# A minibinder against flavodoxin

The target was flavodoxin from Planococcaceae.

Target sequence: MLQVLILYTSSTGHTEEIADLLEKQLDSRMCKVTSENFEMGDMETRHLLQFDGILFGTYTYDDGDLPFETDIFCDTLRTVDLTGKVVGVFGSGDTAYEQFCSAVDLMKMEFTQQNAQVIQHSVKIDLSPDTQEDLQSIKKLADEFQQTTLNLISLKETGNV

Starting minibinder: MSLSPEEKEKLFLKVKGVFEWKGSSPDDPKAQRRLRDYLRRVLKVPEEEVERILEEIIARLRQ

A model of the two together, with the target as the first chain:
């Protein structure tokens, strides 16, 4: 079974809603999912190394910045090598702000810098995930993440990465 | 929730790391606001202590 971490921080519960929908979309016969909230900023980033893939969720702060707890995570992430890990990124924002869900894009760059295989599609939801388009975006991320993680694990087992 | 001296020291080291990583000035109002909100919302620091703890951290960062 694929070892999957869903790791998120959520202010108003919107990012948590996306995390819950992603977990439901993953095939429970294929994936063992651990879901953790890192809002306290005390997550040890070496913990990520126990998983085959990580779905990472953050909201976007005013002015397009990362939440402070996400900045803490990023500061420690730079010490971790994620070679051989798959990462998908999701988050909620508010389209009333100029830089809608920019924290999602920032985190994709941060994970790429640490050698993760980052899923190109990311989930960016305005407030709650409540439209058909939102649900389709969530399904797409979950499906691509699961297949990519399976493929990468298969290559590692054959000695090809 | 009141922070112990040990908890305050751990918090300071995390905050220092963030300011260094982002290249933020301790005097930047946006950086201070984000830290204030973290103290209030996440760490649930009592409202009467938030500004005192923030000012202590900022003063140390200026050193």
């Amino acid at each position: 079974m694929l070892q999957v971490l869903i790791l998120y921080t959520s202010s108003t519960g919107h990012t948590e809603e996306i995390a819950d929908l992603l977990e439901k979309q993953l095939d429970s016969r294929m994936c063992k999912v651990t879901s953790e909230n890192f809002e306290m900023g005390d997550m040890e980033t070496r913990h990520l190394l126990q998983f085959d893939g990580i779905l990472f969720g953050t909201y976007t702060y005013d002015d397009g910045d990362l939440p402070f707890e996400t900045d803490i995570f990023c500061d420690t992430l730079r010490t971790v090598d994620l070679t051989g890990k798959v990462v998908g990124v999701f988050g909620s924002g508010d389209t009333a702000y100029e830089q809608f869900c920019s924290a999602v894009d920032l985190m994709k760059m941060e994970f790429t810098q640490q050698n993760a295989q980052v899923i190109q599609h990311s989930v960016k939801i305005d407030l709650s995930p409540d439209t058909q388009e939102d649900l389709q975006s969530i399904k797409k991320l979950a499906d691509e993440f699961q297949q990519t993680t399976l493929n990468l694990i298969s290559l590692k087992e054959t000695g090809n990465v | 929730m009141s922070l112990s001296p040990e908890e305050k020291e751990k918090l300071f080291l995390k905050v220092k790391g963030v300011f260094e990583w982002k290249g933020s000035s301790p005097d930047d109002p946006k950086a201070q606001r984000r830290l204030r909100d973290y103290l209030r919302r996440v760490l649930k620091v009592p409202e009467e202590e938030v500004e005192r703890i923030l000012e202590e951290i900022i003063a140390r960062l200026r050193q």

All structures and changes in binding described here came from prediction, not from measurement.

## Helix 2 and the acidic loop

The first mutant, K30→R, was expected to leave binding about the same. Lysine and arginine alike only grazed the target's D63 from this position in the binder's second helix. The starting design was kept.

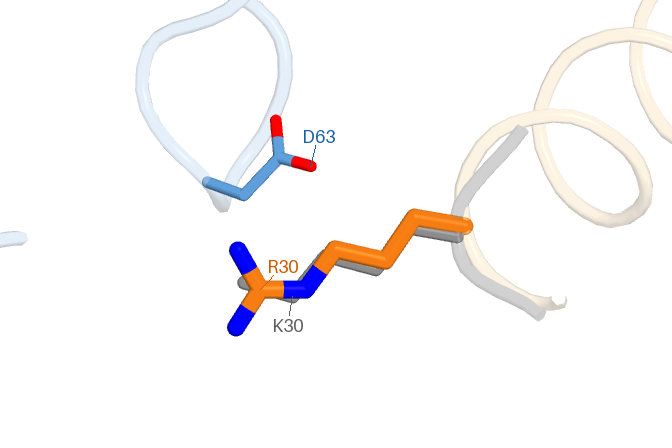
K30→R beside the target's D63, with the old side chain in gray, the new one in orange and target residues in blue. In every panel, a dashed line is a polar contact in that particular model; some don't hold up in repeat predictions, and the text doesn't count them.

R33→K + L39→M was expected to help. The binder's R33 had rested against the target's Y61 and formed salt bridges with D62 and D63 in the same loop. Lysine kept the D62 bridge and hydrogen-bonded to Y61, while neither residue at binder position 39 touched the target steadily. The compact amine may have suited the loop, though an effect of methionine on the binder's own packing could not be excluded. This mutant became the best design so far, and both mutations were carried forward.

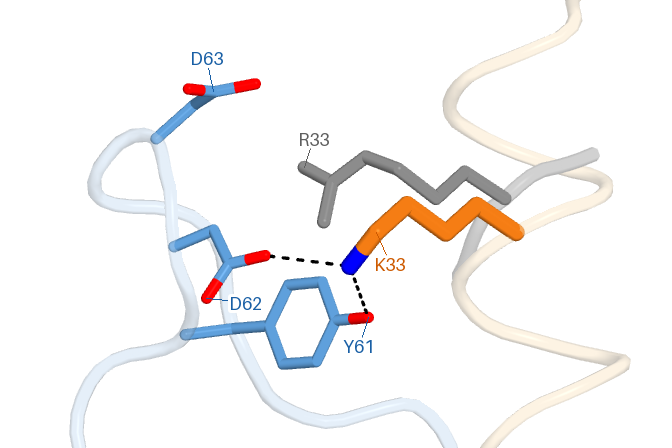
R33→K with the target's Y61, D62 and D63.

## The nonpolar patch and its rim

For G17→R + Y38→F, no real change in binding was expected. The arginine, in helix 1, formed a salt bridge with the target's D75, which glycine had hardly reached. Phenylalanine preserved the binder's packing against the target's F68, E69 and I72, but without a hydroxyl it lost the hydrogen bonds to the backbone of E39 and M40. A gain may have offset a loss, or both may have mattered little. Neither mutation was kept.

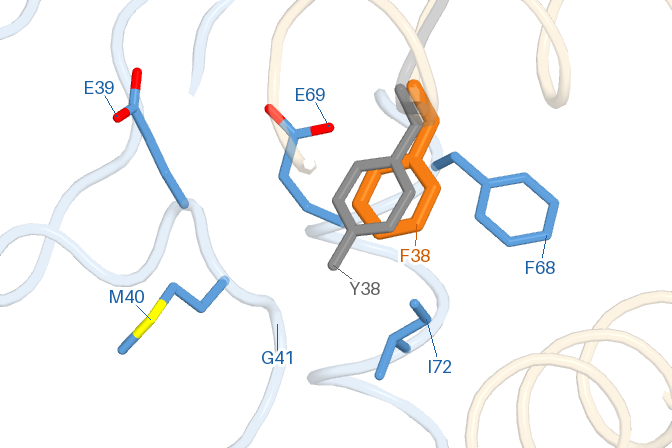
Y38→F with the target's E39, M40, F68, E69 and I72.

K22→L + V42→I was expected to hurt badly. The binder's K22 had formed a salt bridge with the target's D71, and its V42 had nestled against the target's E39 and M40. Leucine could not pair with a carboxylate, and isoleucine might have crowded a snug site. The mutant could not be placed reliably on the target, however, so neither explanation could be checked.

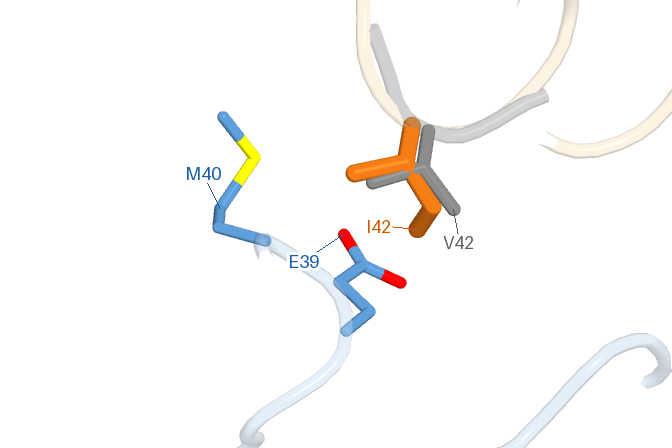
V42→I near the target's E39 and M40, with the mutant laid onto the earlier design's pose.

L35→I + R41→K was also expected to hurt, though less. Isoleucine still met the target's F68, but the binder's F19 and R34 lost contact with that ring. The binder's R41 had touched the target's S11, hydrogen-bonded to Y59 and formed a salt bridge with E69, whereas lysine merely brushed S11. Arginine's longer reach and broad charged tip may have been needed there, although the altered packing could have contributed.

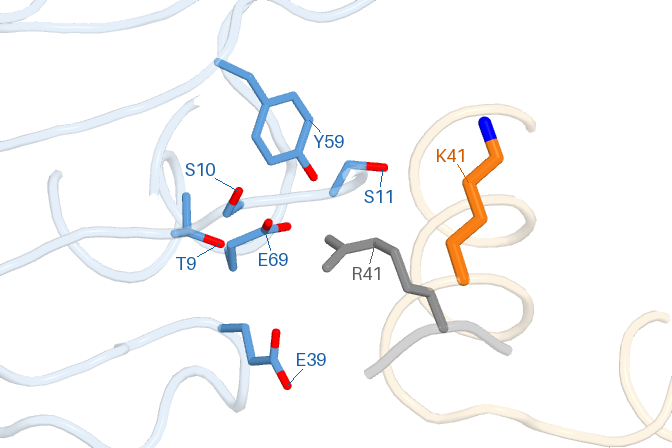
R41→K with the target's S11, Y59 and E69.

## Charged and aromatic side chains across the interface

With K14→E + D37→K, the expectation was that binding would be hurt severely. In helix 1, K14 had donated a hydrogen bond to the backbone of the target's G41. Glutamate still lay against the target's I72, but it lost that bond and put a negative charge near the target's D42. Lysine at binder position 37 touched the target's Y61 without the aspartate's hydrogen bond, and the binder's K33 lost its bond to Y61 too. Either charge reversal could have been responsible.

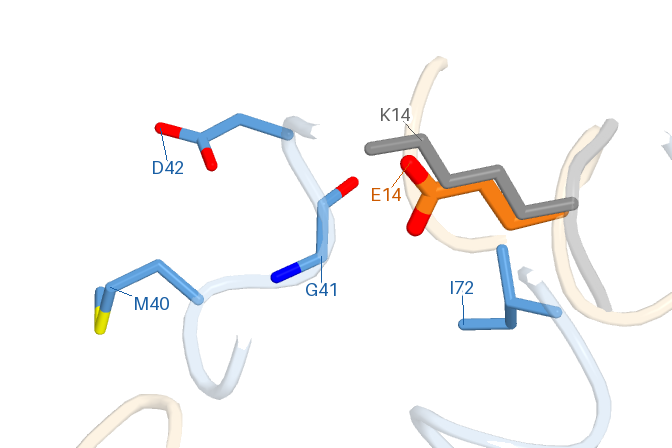
K14→E with the target's M40, G41, D42 and I72.

R34→Q was expected neither to help nor to hurt. Like arginine, glutamine at this helix 2 position lay against the target's Y61 and F68 and hydrogen-bonded to the backbone of L66. The salt bridge with the target's D71 disappeared at no evident cost, suggesting that arginine had gained little from it. The best design so far was unchanged.

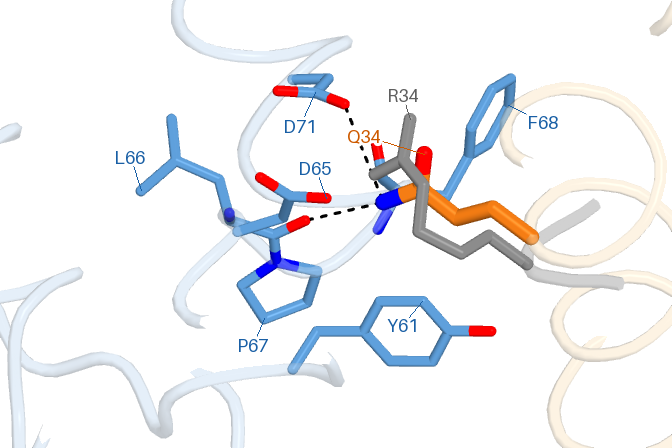
R34→Q with the target's Y61, L66, F68 and D71.

On its own, Y38→E was expected to hurt greatly. The binder's tyrosine had covered the target's F68, E69 and I72 while bonding to the backbone of E39 and M40, and without it no dependable complex emerged. Since phenylalanine had been tolerated, albeit with a second mutation, the likely causes were the missing ring and a new negative charge near the target's E39 and E69.

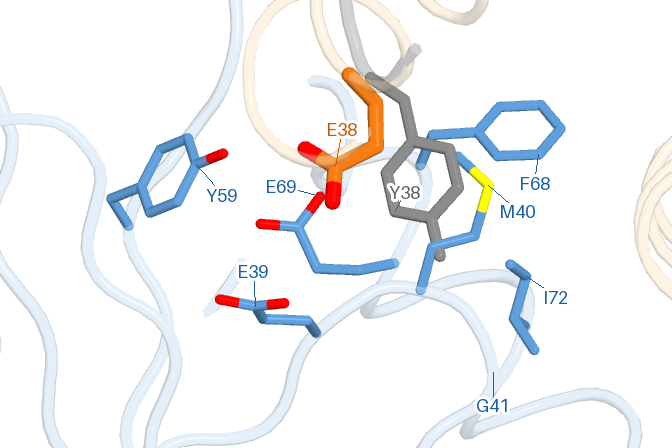
Y38→E with the target's E39, M40, F68, E69 and I72.

K33→E + L35→K was expected to hurt a great deal, and its position on the target was likewise uncertain. Glutamate replaced a binder lysine that had bonded to the target's Y61 and paired with D62, probably turning attraction into repulsion. The new lysine put a charge where the binder's L35 had covered the target's nonpolar F68. The two effects could not be separated.

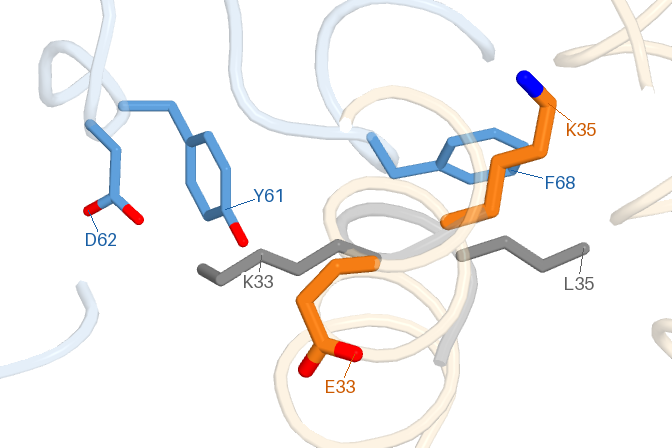
K33→E + L35→K near the target's Y61, D62 and F68, with the mutant laid onto the earlier design's pose.

## Around the target's F68

V15→L + K30→R was expected to hurt. Leucine in helix 1 still touched the target's F68, but the binder's F19 and R34 came away from that ring, and its Y38 left the target's I72. The larger side chain may have pushed the surfaces apart. In the best design so far, K30 had a salt bridge with the target's D63, while arginine only skimmed D65. K30→R had been neutral in the starting design, but that bridge had been absent then, so leucine could not take all the blame.

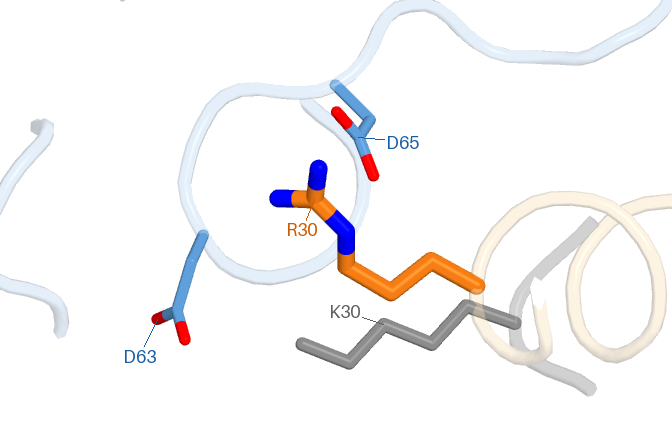
K30→R with the target's D63 and D65.

The mutant F19→K + Y38→L was expected to hurt substantially. The binder's F19 had leaned on the target's F68, whereas lysine found no lasting partner. Leucine at binder position 38 still reached the target's F68 and E69, but lost I72 and both backbone hydrogen bonds. This fitted a preference for an aromatic ring at 38, although lysine may also have disturbed the binder's own packing.

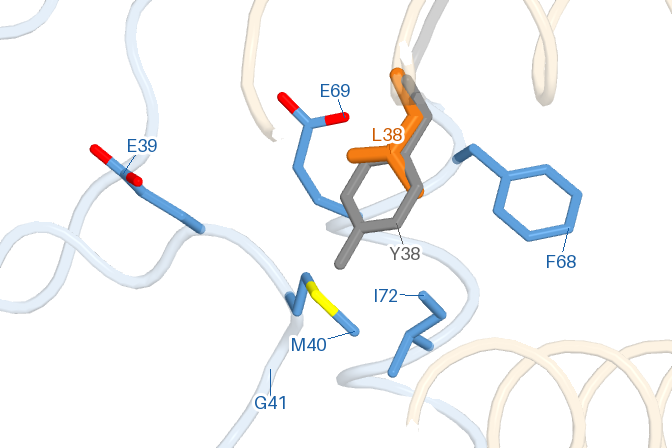
Y38→L with the target's E39, M40, F68, E69 and I72.

## The edges of the interface

K30→M + R41→T was expected to hurt. Uncharged methionine gave up the salt bridge with the target's D63, and the short threonine lost the arginine's contacts with the target's S11, Y59 and E69. Each mutation removed a positive charge facing an acidic surface, so both may have contributed.

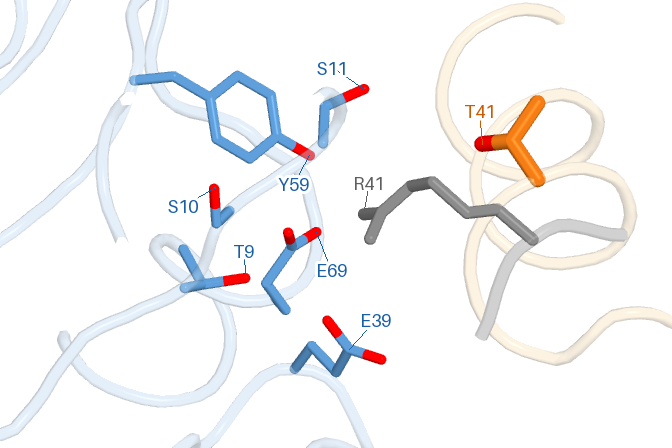
R41→T with the target's S11, Y59 and E69.

M1→S + S24→E was expected to help. Both positions lay in binder loops and had no stable contact with the target before or after, and the binder's F19 actually lost its contact with the target's F68. The contacts therefore did not explain the gain. Both mutations were retained in the new best design so far.

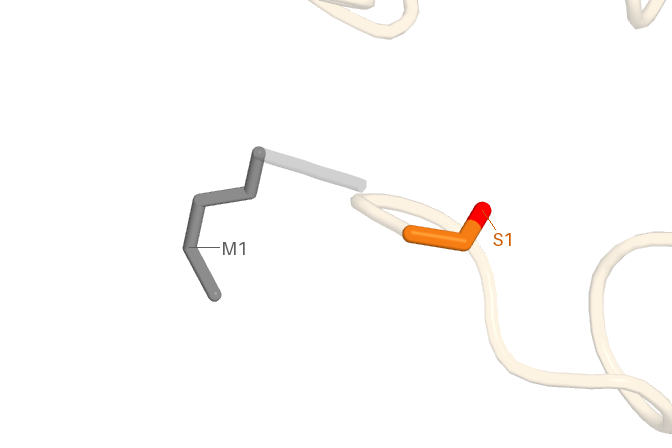
M1→S, with the old binder laid onto the new pose and no target residue close enough to be drawn.

For K30→L + L35→V, the expectation was that binding would be hurt sharply. No trustworthy arrangement of the complex was found. Leucine could not replace the binder lysine's salt bridge with the target's D63, and the shorter, branched valine may have fitted poorly against the target's F68 or weakened helix 2. Every replacement of the binder's L35 had fared poorly, though always alongside another mutation.

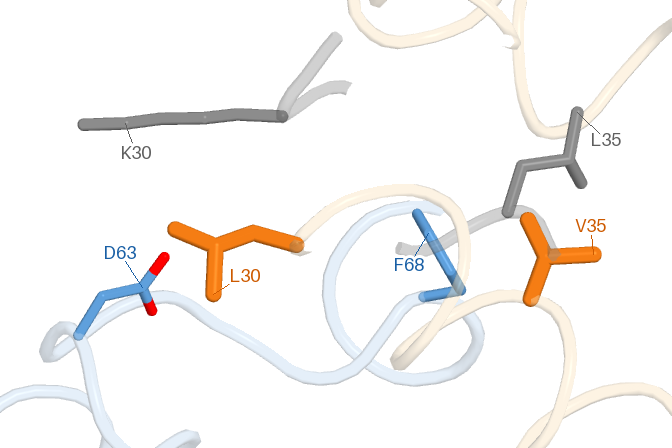
K30→L + L35→V with the target's D63 and F68.

## Where both helices met the target's D71 and I72

W21→F was expected to hurt. From helix 1, tryptophan had spread across the target's D71, C74 and R78. Phenylalanine retained the last two but no longer reached D71, suggesting that this stretch of target helix favored the broader double ring.

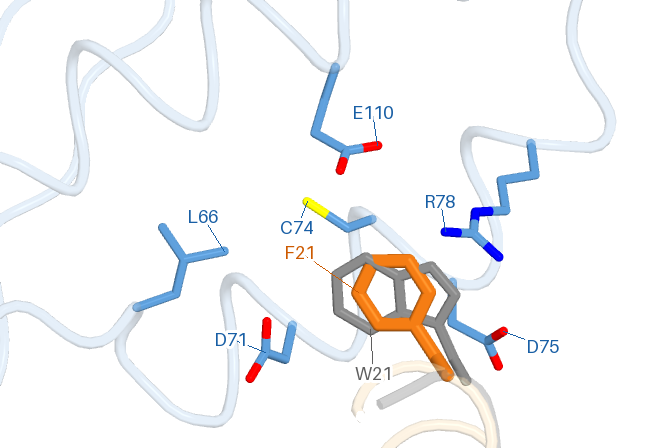
W21→F with the target's D71, C74 and R78.

K14→Q, too, was expected to hurt. The binder's lysine had hydrogen-bonded to the backbone of the target's M40 and G41, and glutamine kept only the contact with I72. With the earlier glutamate mutant, this suggested that the loop favored a long, positively charged donor, and that polarity alone was insufficient.

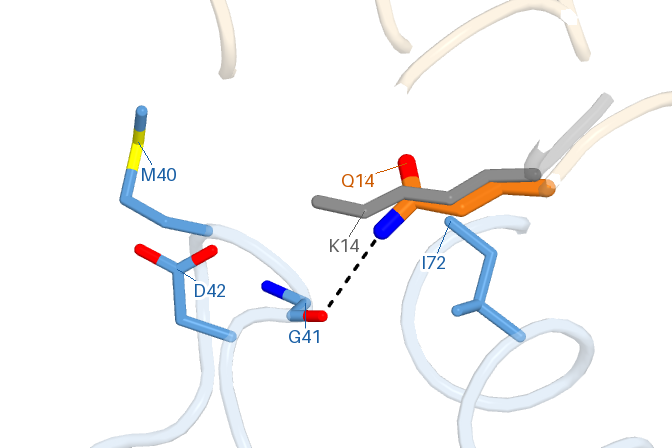
K14→Q with the target's M40, G41, D42 and I72.

R34→K was expected to help greatly. Lysine preserved the arginine's packing on the target's Y61 and F68, its hydrogen bond to the L66 backbone and its salt bridge with D71, and added a bridge to D65. The binder's K22 also gained a bridge to the target's D65, and its K14 one to D42. As glutamine had been neutral here, charge alone was an unlikely explanation. The smaller amine probably fitted between the two aspartates better than arginine had. The mutation was kept.

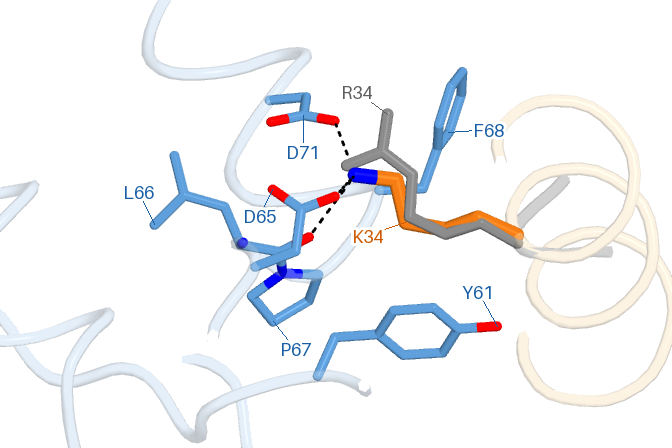
R34→K with the target's Y61, D65, L66, F68 and D71.

## The whole interface

The best design overall carried M1→S + S24→E + R33→K + R34→K + L39→M. It had a confidently modelled interface and was predicted to bind far better than the starting design.

Final minibinder: SSLSPEEKEKLFLKVKGVFEWKGESPDDPKAQKKLRDYMRRVLKVPEEEVERILEEIIARLRQ

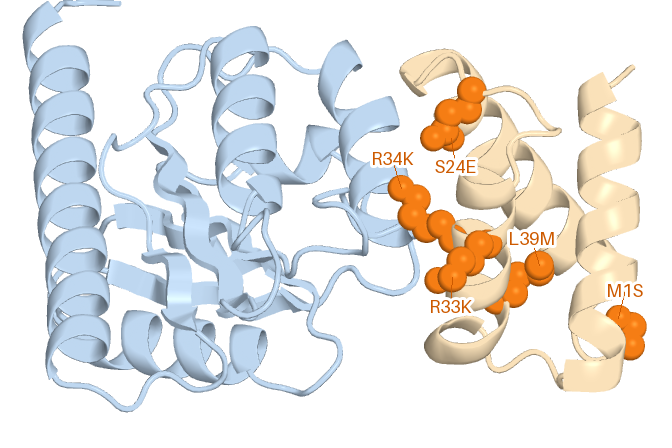
The final complex, with the target in pale blue, the binder in pale orange and the side chains that differ from the start as orange spheres.

The predictions favored a closely fitted nonpolar center. The binder's V15, V18, L35 and Y38 covered the target's F68, with V42 against the target's M40 alongside. Binder position 38 appeared to need an aromatic ring, and position 21 preferred tryptophan to phenylalanine.

Around that center, they favored positive side chains matched to the target's acidic groups. The clearest cases were lysine at binder position 34, between the target's D65 and D71, and at 14, beside the target's M40, G41 and D42. Evidence from paired mutations also supported lysines at binder positions 22, 30 and 33, facing the target's D71, D63 and D62 respectively. It supported arginine at 41 as well, although that residue's contacts were not evident in the final model.

The changes to avoid, on these predictions, were acidic residues at binder positions 14, 33 and 38, smaller aromatic coverage at 21, and probably any change of size, branching or charge at 15 and 35. Lysine and arginine were not interchangeable, and each site needed a side chain of suitable shape as well as charge.